The binder covers a mostly helical surface of a bacterial DUF1844 domain-containing protein. This surface runs from an acidic patch, past exposed hydrophobic side chains, to a stretch rich in lysine and arginine. Every structure and outcome here is a computer prediction, not a measurement.

Target sequence: MKCNPDLSDAPIDFSSFVISLSSSVLISLGEIPNPDTDETMVDVCLAKQTIQILEMLQEKTRGNLNDGEQELIDSILFDLRFKYVQHVKKTSH

Starting minibinder, 87 residues: SEKEVIEALVKDGIRYLRILIKRKKEREAAEGKGEALPDRSPGVREFMKVATKRLIEMVKELIKMAEELGVPKDLIEELKRLLKELQ

A model of the two together, with the target as the first chain:
Amino acid sequence: MKCNPDLSDAPIDFSSFVISLSSSVLISLGEIPNPDTDETMVDVCLAKQTIQILEMLQEKTRGNLNDGEQELIDSILFDLRFKYVQHVKKTSH
Amino acid sequence: SEKEVIEALVKDGIRYLRILIKRKKEREAAEGKGEALPDRSPGVREFMKVATKRLIEMVKELIKMAEELGVPKDLIEELKRLLKELQ
Repeated sequence: MKCNPDLSDAPIDFSSFVISLSSSVLISLGEIPNPDTDETMVDVCLAKQTIQILEMLQEKTRGNLNDGEQELIDSILFDLRFKYVQHVKKTSH
Repeated sequence: SEKEVIEALVKDGIRYLRILIKRKKEREAAEGKGEALPDRSPGVREFMKVATKRLIEMVKELIKMAEELGVPKDLIEELKRLLKELQ
């Protein structure tokens, strides 16, 4: 595997990373199909775990995010928490 | 209990909407003075546009659930006030 450190268009981006994690939660809740298999499946434990990872990132980055990054992770967490609760409520029946 | 879970979400929503309203007021004040707003990356800008449309729908649904479950009225009314102010 090669990495070209001179490419200015490929840095790891906090925003892209947290958006990717949010997609993983949505896949785990069956909200969107897995893009590799086109199957919809539910793994509530993985969803909760990934939400907890986002919560840890929010805490560890406190005071170190620009306004856009902060707004993004706050928005992601509210959205995912709400969807998680809705999913758990739906499947409790 | 389901009420306790939804009440917690209502409190989270109140906190989050207060932040969004504060940022909206800051943007409006900057524009009124002709000041440039901070740039956001294209990816963040697109995500937040979609998330805002979904946020309004989610908060309306949350309010409906909270009313059905008997979440304290003062929390529901604050969330409704913030949602109206955001729009």

Each mutant is built on and compared with the working design, the best variant so far.

## Mutant 1: L55V

What happens when L55V shortens a hydrophobic side chain in the binder's second helix?

Result: The rank is about the same, so leucine stays. L55 rests against target F78, whereas valine only grazes target S75. The leucine's packing appears to contribute little.

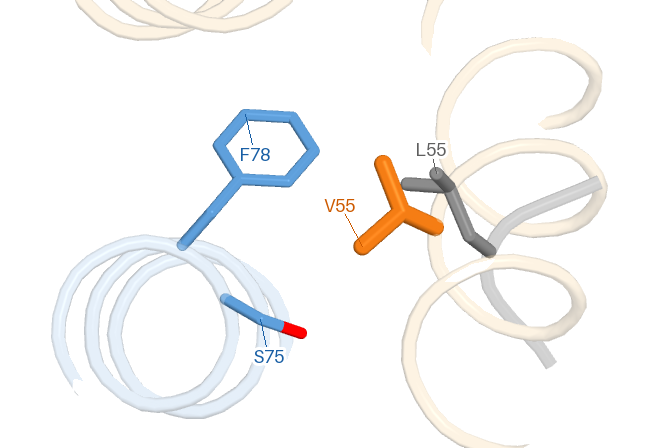
L55V beside target S75 and F78, with the old side chain gray, the new one orange and target residues blue. Here and below, any dashes link polar atoms that lie close in one sampled model; some don't hold up in repeat predictions, and the text doesn't count them.

## Mutant 2: R27E

Does a charge reversal in the first helix, R27E, matter?

Result: The mutant ranks level with the working design and is set aside. R27 only brushes target E71 in this model, and glutamate makes no lasting contact, so there seems little to lose.

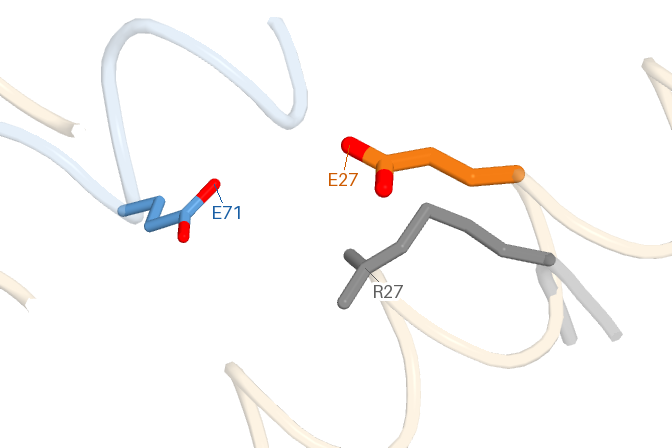
R27E and target E71.

## Mutant 3: M58D

How does the second helix respond to M58D, which trades a long hydrophobic side chain for a short acid?

Result: It ranks higher and becomes the working design. M58 lies against target D79 and F82. Aspartate keeps the F82 contact and forms a salt bridge with target K83, although it sits near the like charge of D79. Binder D12 also gains a salt bridge to target R81. A polar residue may suit this charged border better.

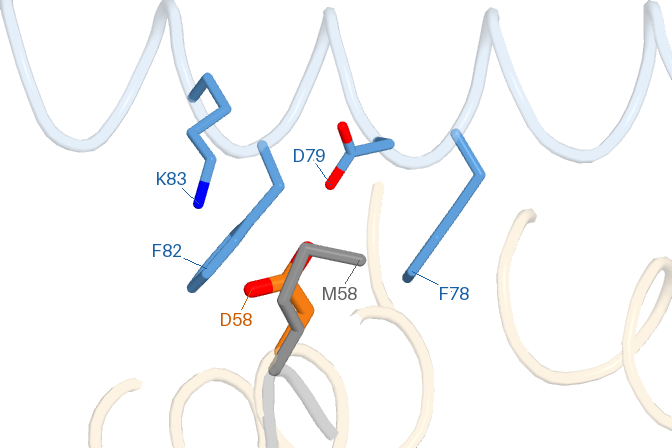
M58D with target F78, D79, F82 and K83.

## Mutant 4: D58A

What if D58A leaves only a methyl group at that position?

Result: Alanine ranks lower, and D58 stays. It still touches target F82 but cannot pair with K83, and the bridge from binder D12 to target R81 disappears amid other shifts. Small size alone does not seem sufficient.

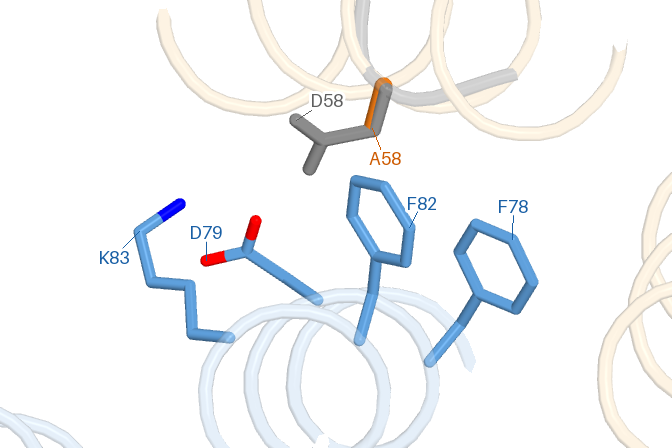
D58A with target F78, D79, F82 and K83.

## Mutant 5: D58H

How does a polar ring, introduced by D58H, compare?

Result: This is a poorer predicted binder and is dropped. Histidine touches target F82 and hydrogen-bonds to D79 and K83, replacing the salt bridge. The ring may fit less comfortably than a short side chain.

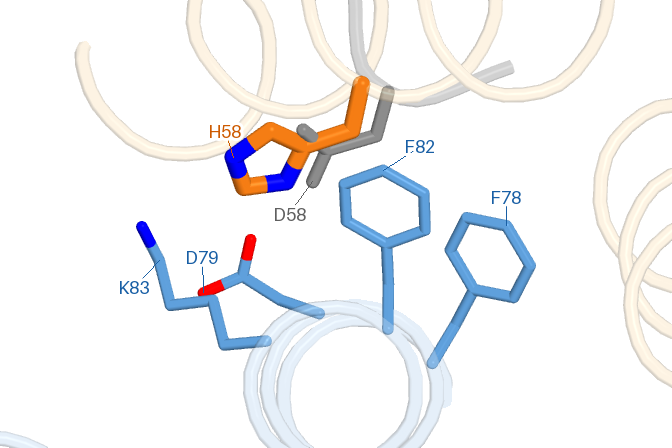
D58H with target F78, D79, F82 and K83.

## Mutant 6: E2G

What follows when E2G removes a side chain at the start of the first helix?

Result: The rank hardly moves, and E2 is retained. Glycine gives up the packing and salt bridge with target K89, while binder V44 gains contact with target S15. This peripheral charge pair looks dispensable.

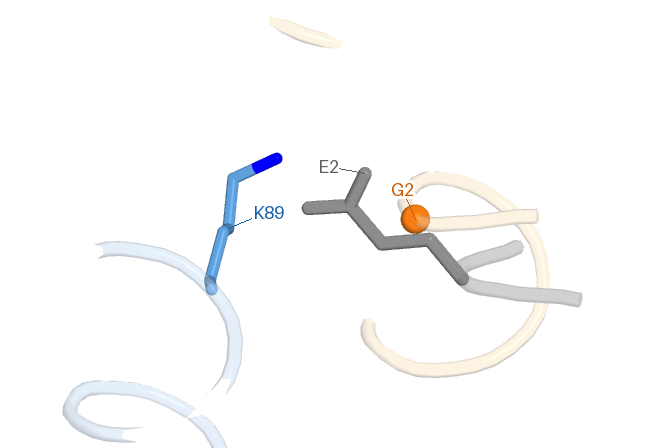
E2G and target K89.

## Mutant 7: F47G

And if glycine replaces an aromatic residue in the second helix, as in F47G?

Result: The mutant ranks worse, so F47 stays. The ring nestles against target I19, L72 and I76, while glycine scarcely reaches I19 and L72. Uncovering this hydrophobic patch is the likely cost, and glycine may also loosen the helix.

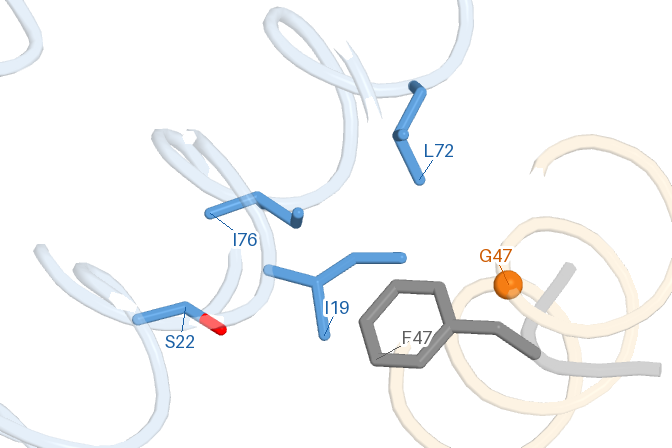
F47G with target I19, S22, L72 and I76.

## Mutant 8: L9M

What does the more flexible side chain of L9M do in the first helix?

Result: The two designs rank alike, and leucine is kept. Methionine preserves the contacts with target R81, F82 and V85 and adds F78. Binder Y16 also gains contact with F78 and L62 loses it, so the packing may simply be redistributed.

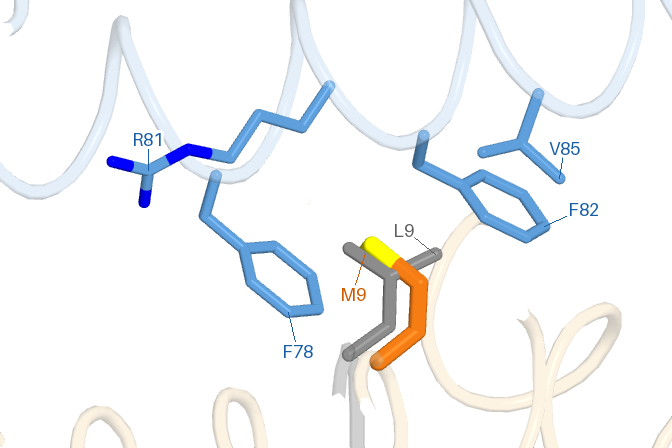
L9M with target F78, R81, F82 and V85.

## Mutant 9: D58N

What happens when D58N keeps aspartate's shape but removes its charge?

Result: The rank is essentially unchanged, so D58 remains. Asparagine stays against target F82 and exchanges the K83 salt bridge for a hydrogen bond to D79. Since methionine, alanine and histidine all rank below aspartate, this position seems to favor a compact polar group, charged or not.

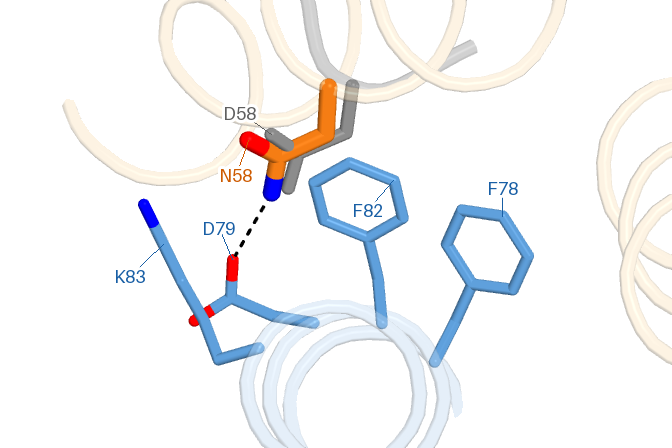
D58N with target F78, D79, F82 and K83.

## Mutant 10: L55I

Does moving a side chain's branch point, as L55I does, make a difference?

Result: Isoleucine gives a better predicted binder and is carried forward. Where leucine meets only target F78, it fits against S75, F78 and D79. Valine branches the same way but brings no gain on the starting design, which suggests that both shape and reach count.

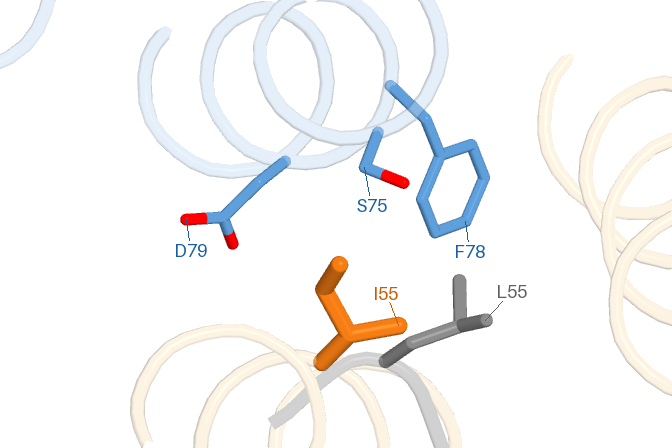
L55I with target S75, F78 and D79.

## Mutant 11: R40M

How does R40M, which removes a positive charge from a binder loop, fare?

Result: The mutant ranks better and takes over as the working design. Arginine's salt bridge with target E71 gives way to methionine packing against G68 and E71. Binder R23 also settles against E71, and L62 against target F78. Close packing may be worth more here than a charge pair.

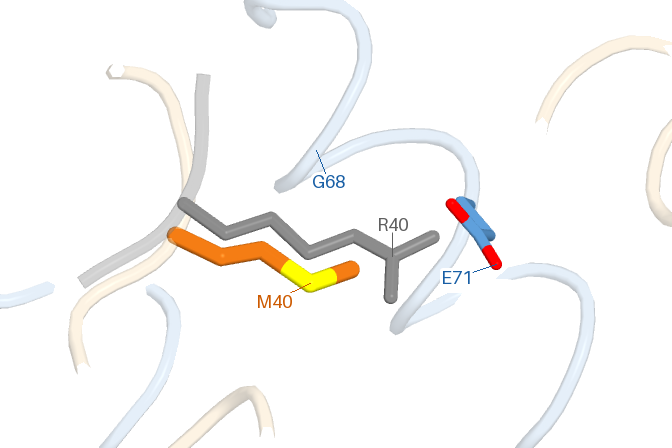
R40M with target G68 and E71.

## Mutant 12: F47L

What comes of F47L, which swaps the aromatic ring for a smaller hydrophobic group?

Result: It ranks far lower, and phenylalanine is retained. Leucine holds no stable contact with the target, leaving I19, L72 and I76 without their partner. Binder Y16 also loses its hydrogen bond to target S75 and its contact with F78, and R27 loses a salt bridge to target E71. Such widespread changes suggest that the ring helps seat the whole binder.

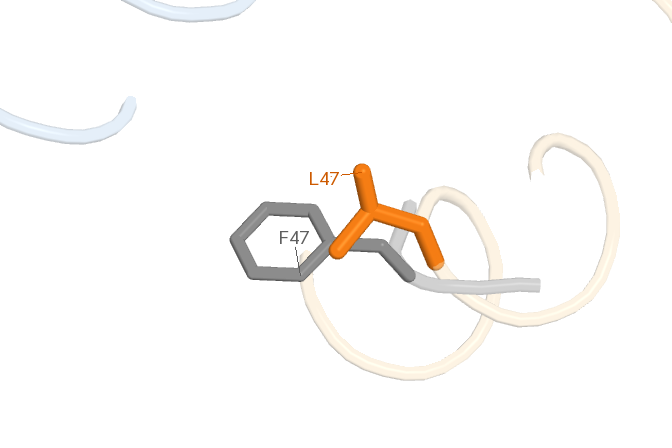
F47L with the old binder overlaid on the new pose, and no target residue near enough to draw.

## Mutant 13: K73E

Does reversing a charge in the third helix with K73E have an effect?

Result: The rank holds steady, and the substitution is not kept. Neither side chain makes lasting contact with the target, which probably explains the tie.

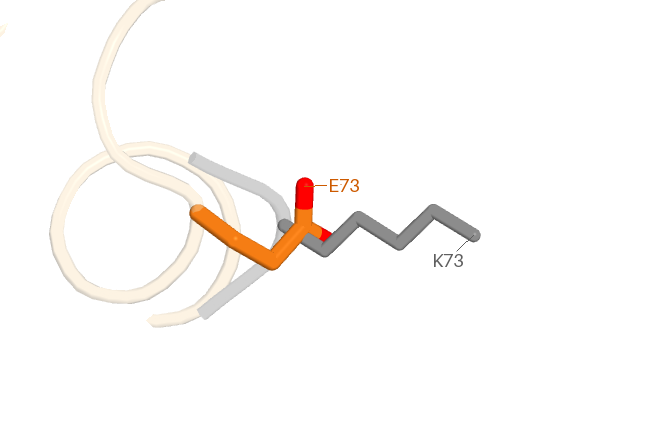
K73E, with no target residue near enough to draw.

## Mutant 14: Y16V

What if Y16V replaces a large aromatic residue in the first helix with a small branched one?

Result: The mutant ranks far higher and is the new working design. Valine lacks tyrosine's hydrogen bond to target S75 but still touches D74, S75 and F78. Binder R15 gains a salt bridge with target D74, and binder I19 now meets target E71 and D74, though M40 loses contact with E71 and M48 with S75. The smaller side chain may let its neighbors settle closer to the target.

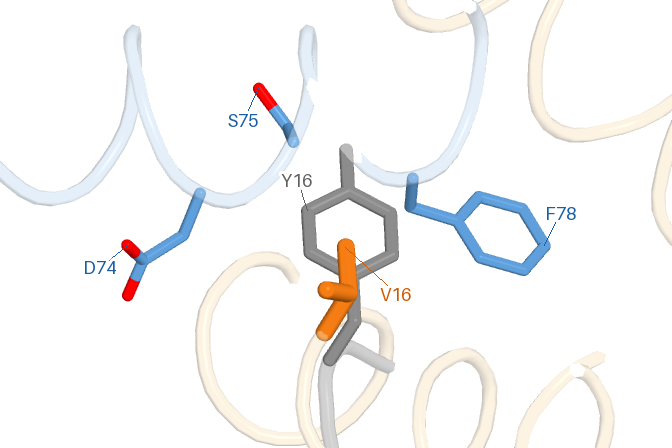
Y16V with target D74, S75 and F78.

## Mutant 15: E2Q

How does a neutral amide near the binder's N terminus, E2Q, compare with the acid?

Result: It ranks about equally, so E2 stays. The salt bridge to target K89 fades to a glancing contact, and binder E68 pairs with K89 instead. As with glycine, the E2 bridge seems optional.

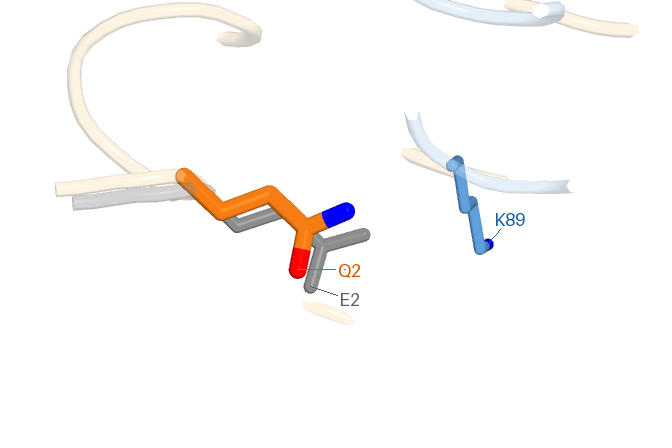
E2Q and target K89.

## Mutant 16: E26K

What happens when E26K turns an acid in the first helix into a base?

Result: There is no real change in rank, and E26 is kept. Lysine replaces the like-charge approach to target D67 with a salt bridge, while binder D39 loses contact with D67. The changes may offset each other, or both may matter little.

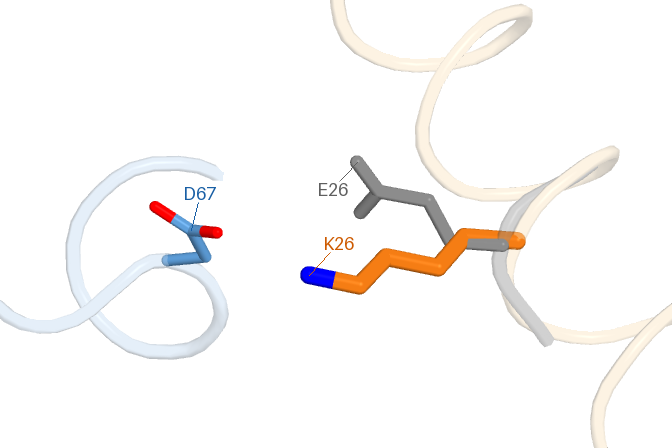
E26K and target D67.

## Mutant 17: M48N

How does the shorter, polar side chain of M48N fare in the second helix?

Result: The mutant ranks alongside the working design, which stays as it is. Packing against target E71 and L72 is exchanged for a hydrogen bond to E71. Binder M40 regains E71, while D39 and I55 lose some packing, so the contacts point in no clear direction.

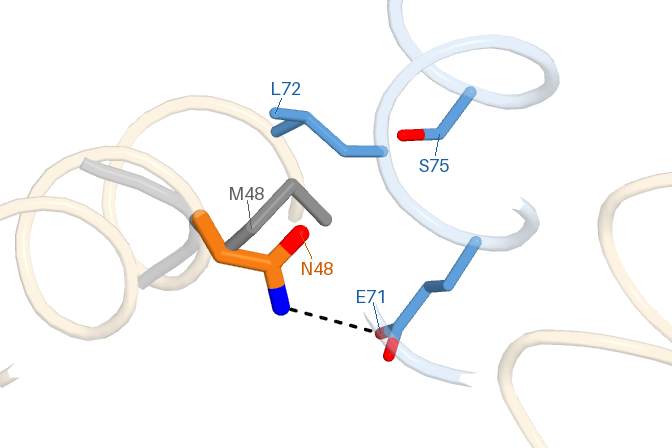
M48N with target E71, L72 and S75.

## What the target favors

The best design carries Y16V, R40M, L55I and M58D, and it ranks far higher than the start.

Final sequence: SEKEVIEALVKDGIRVLRILIKRKKEREAAEGKGEALPDMSPGVREFMKVATKRIIEDVKELIKMAEELGVPKDLIEELKRLLKELQ

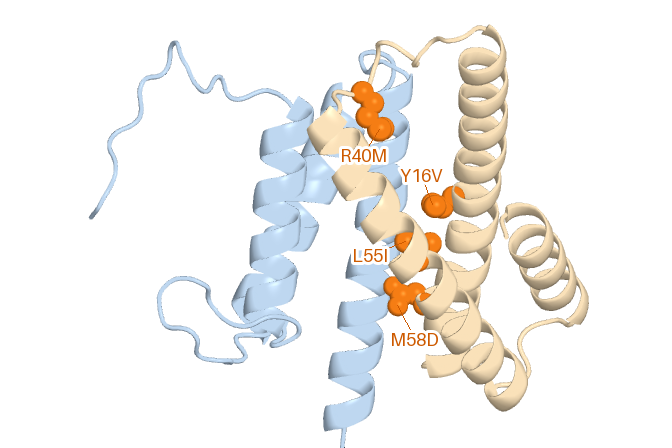
The final complex, with the target pale blue, the binder pale orange and side chains that differ from the start as orange spheres.

The predictions favor phenylalanine at binder position 47, over target I19, L72 and I76. Around target S75 and F78 they favor branched hydrophobic residues, valine at 16 and isoleucine at 55. Position 58 does best with a compact polar side chain, aspartate or asparagine, beside target D79 and K83, and loop position 40 does better with methionine than arginine. Binder V5, L9, L62 and M65 cover the hydrophobic stretch around target F82 and V85, though only L9 is varied here.

The choices to avoid are glycine or leucine at 47, tyrosine at 16, and methionine, alanine or histidine at 58. Charge changes at binder positions 2, 26, 27 and 73 make little predicted difference. On this surface, the models appear to reward side chains that fit more than extra salt bridges or hydrogen bonds.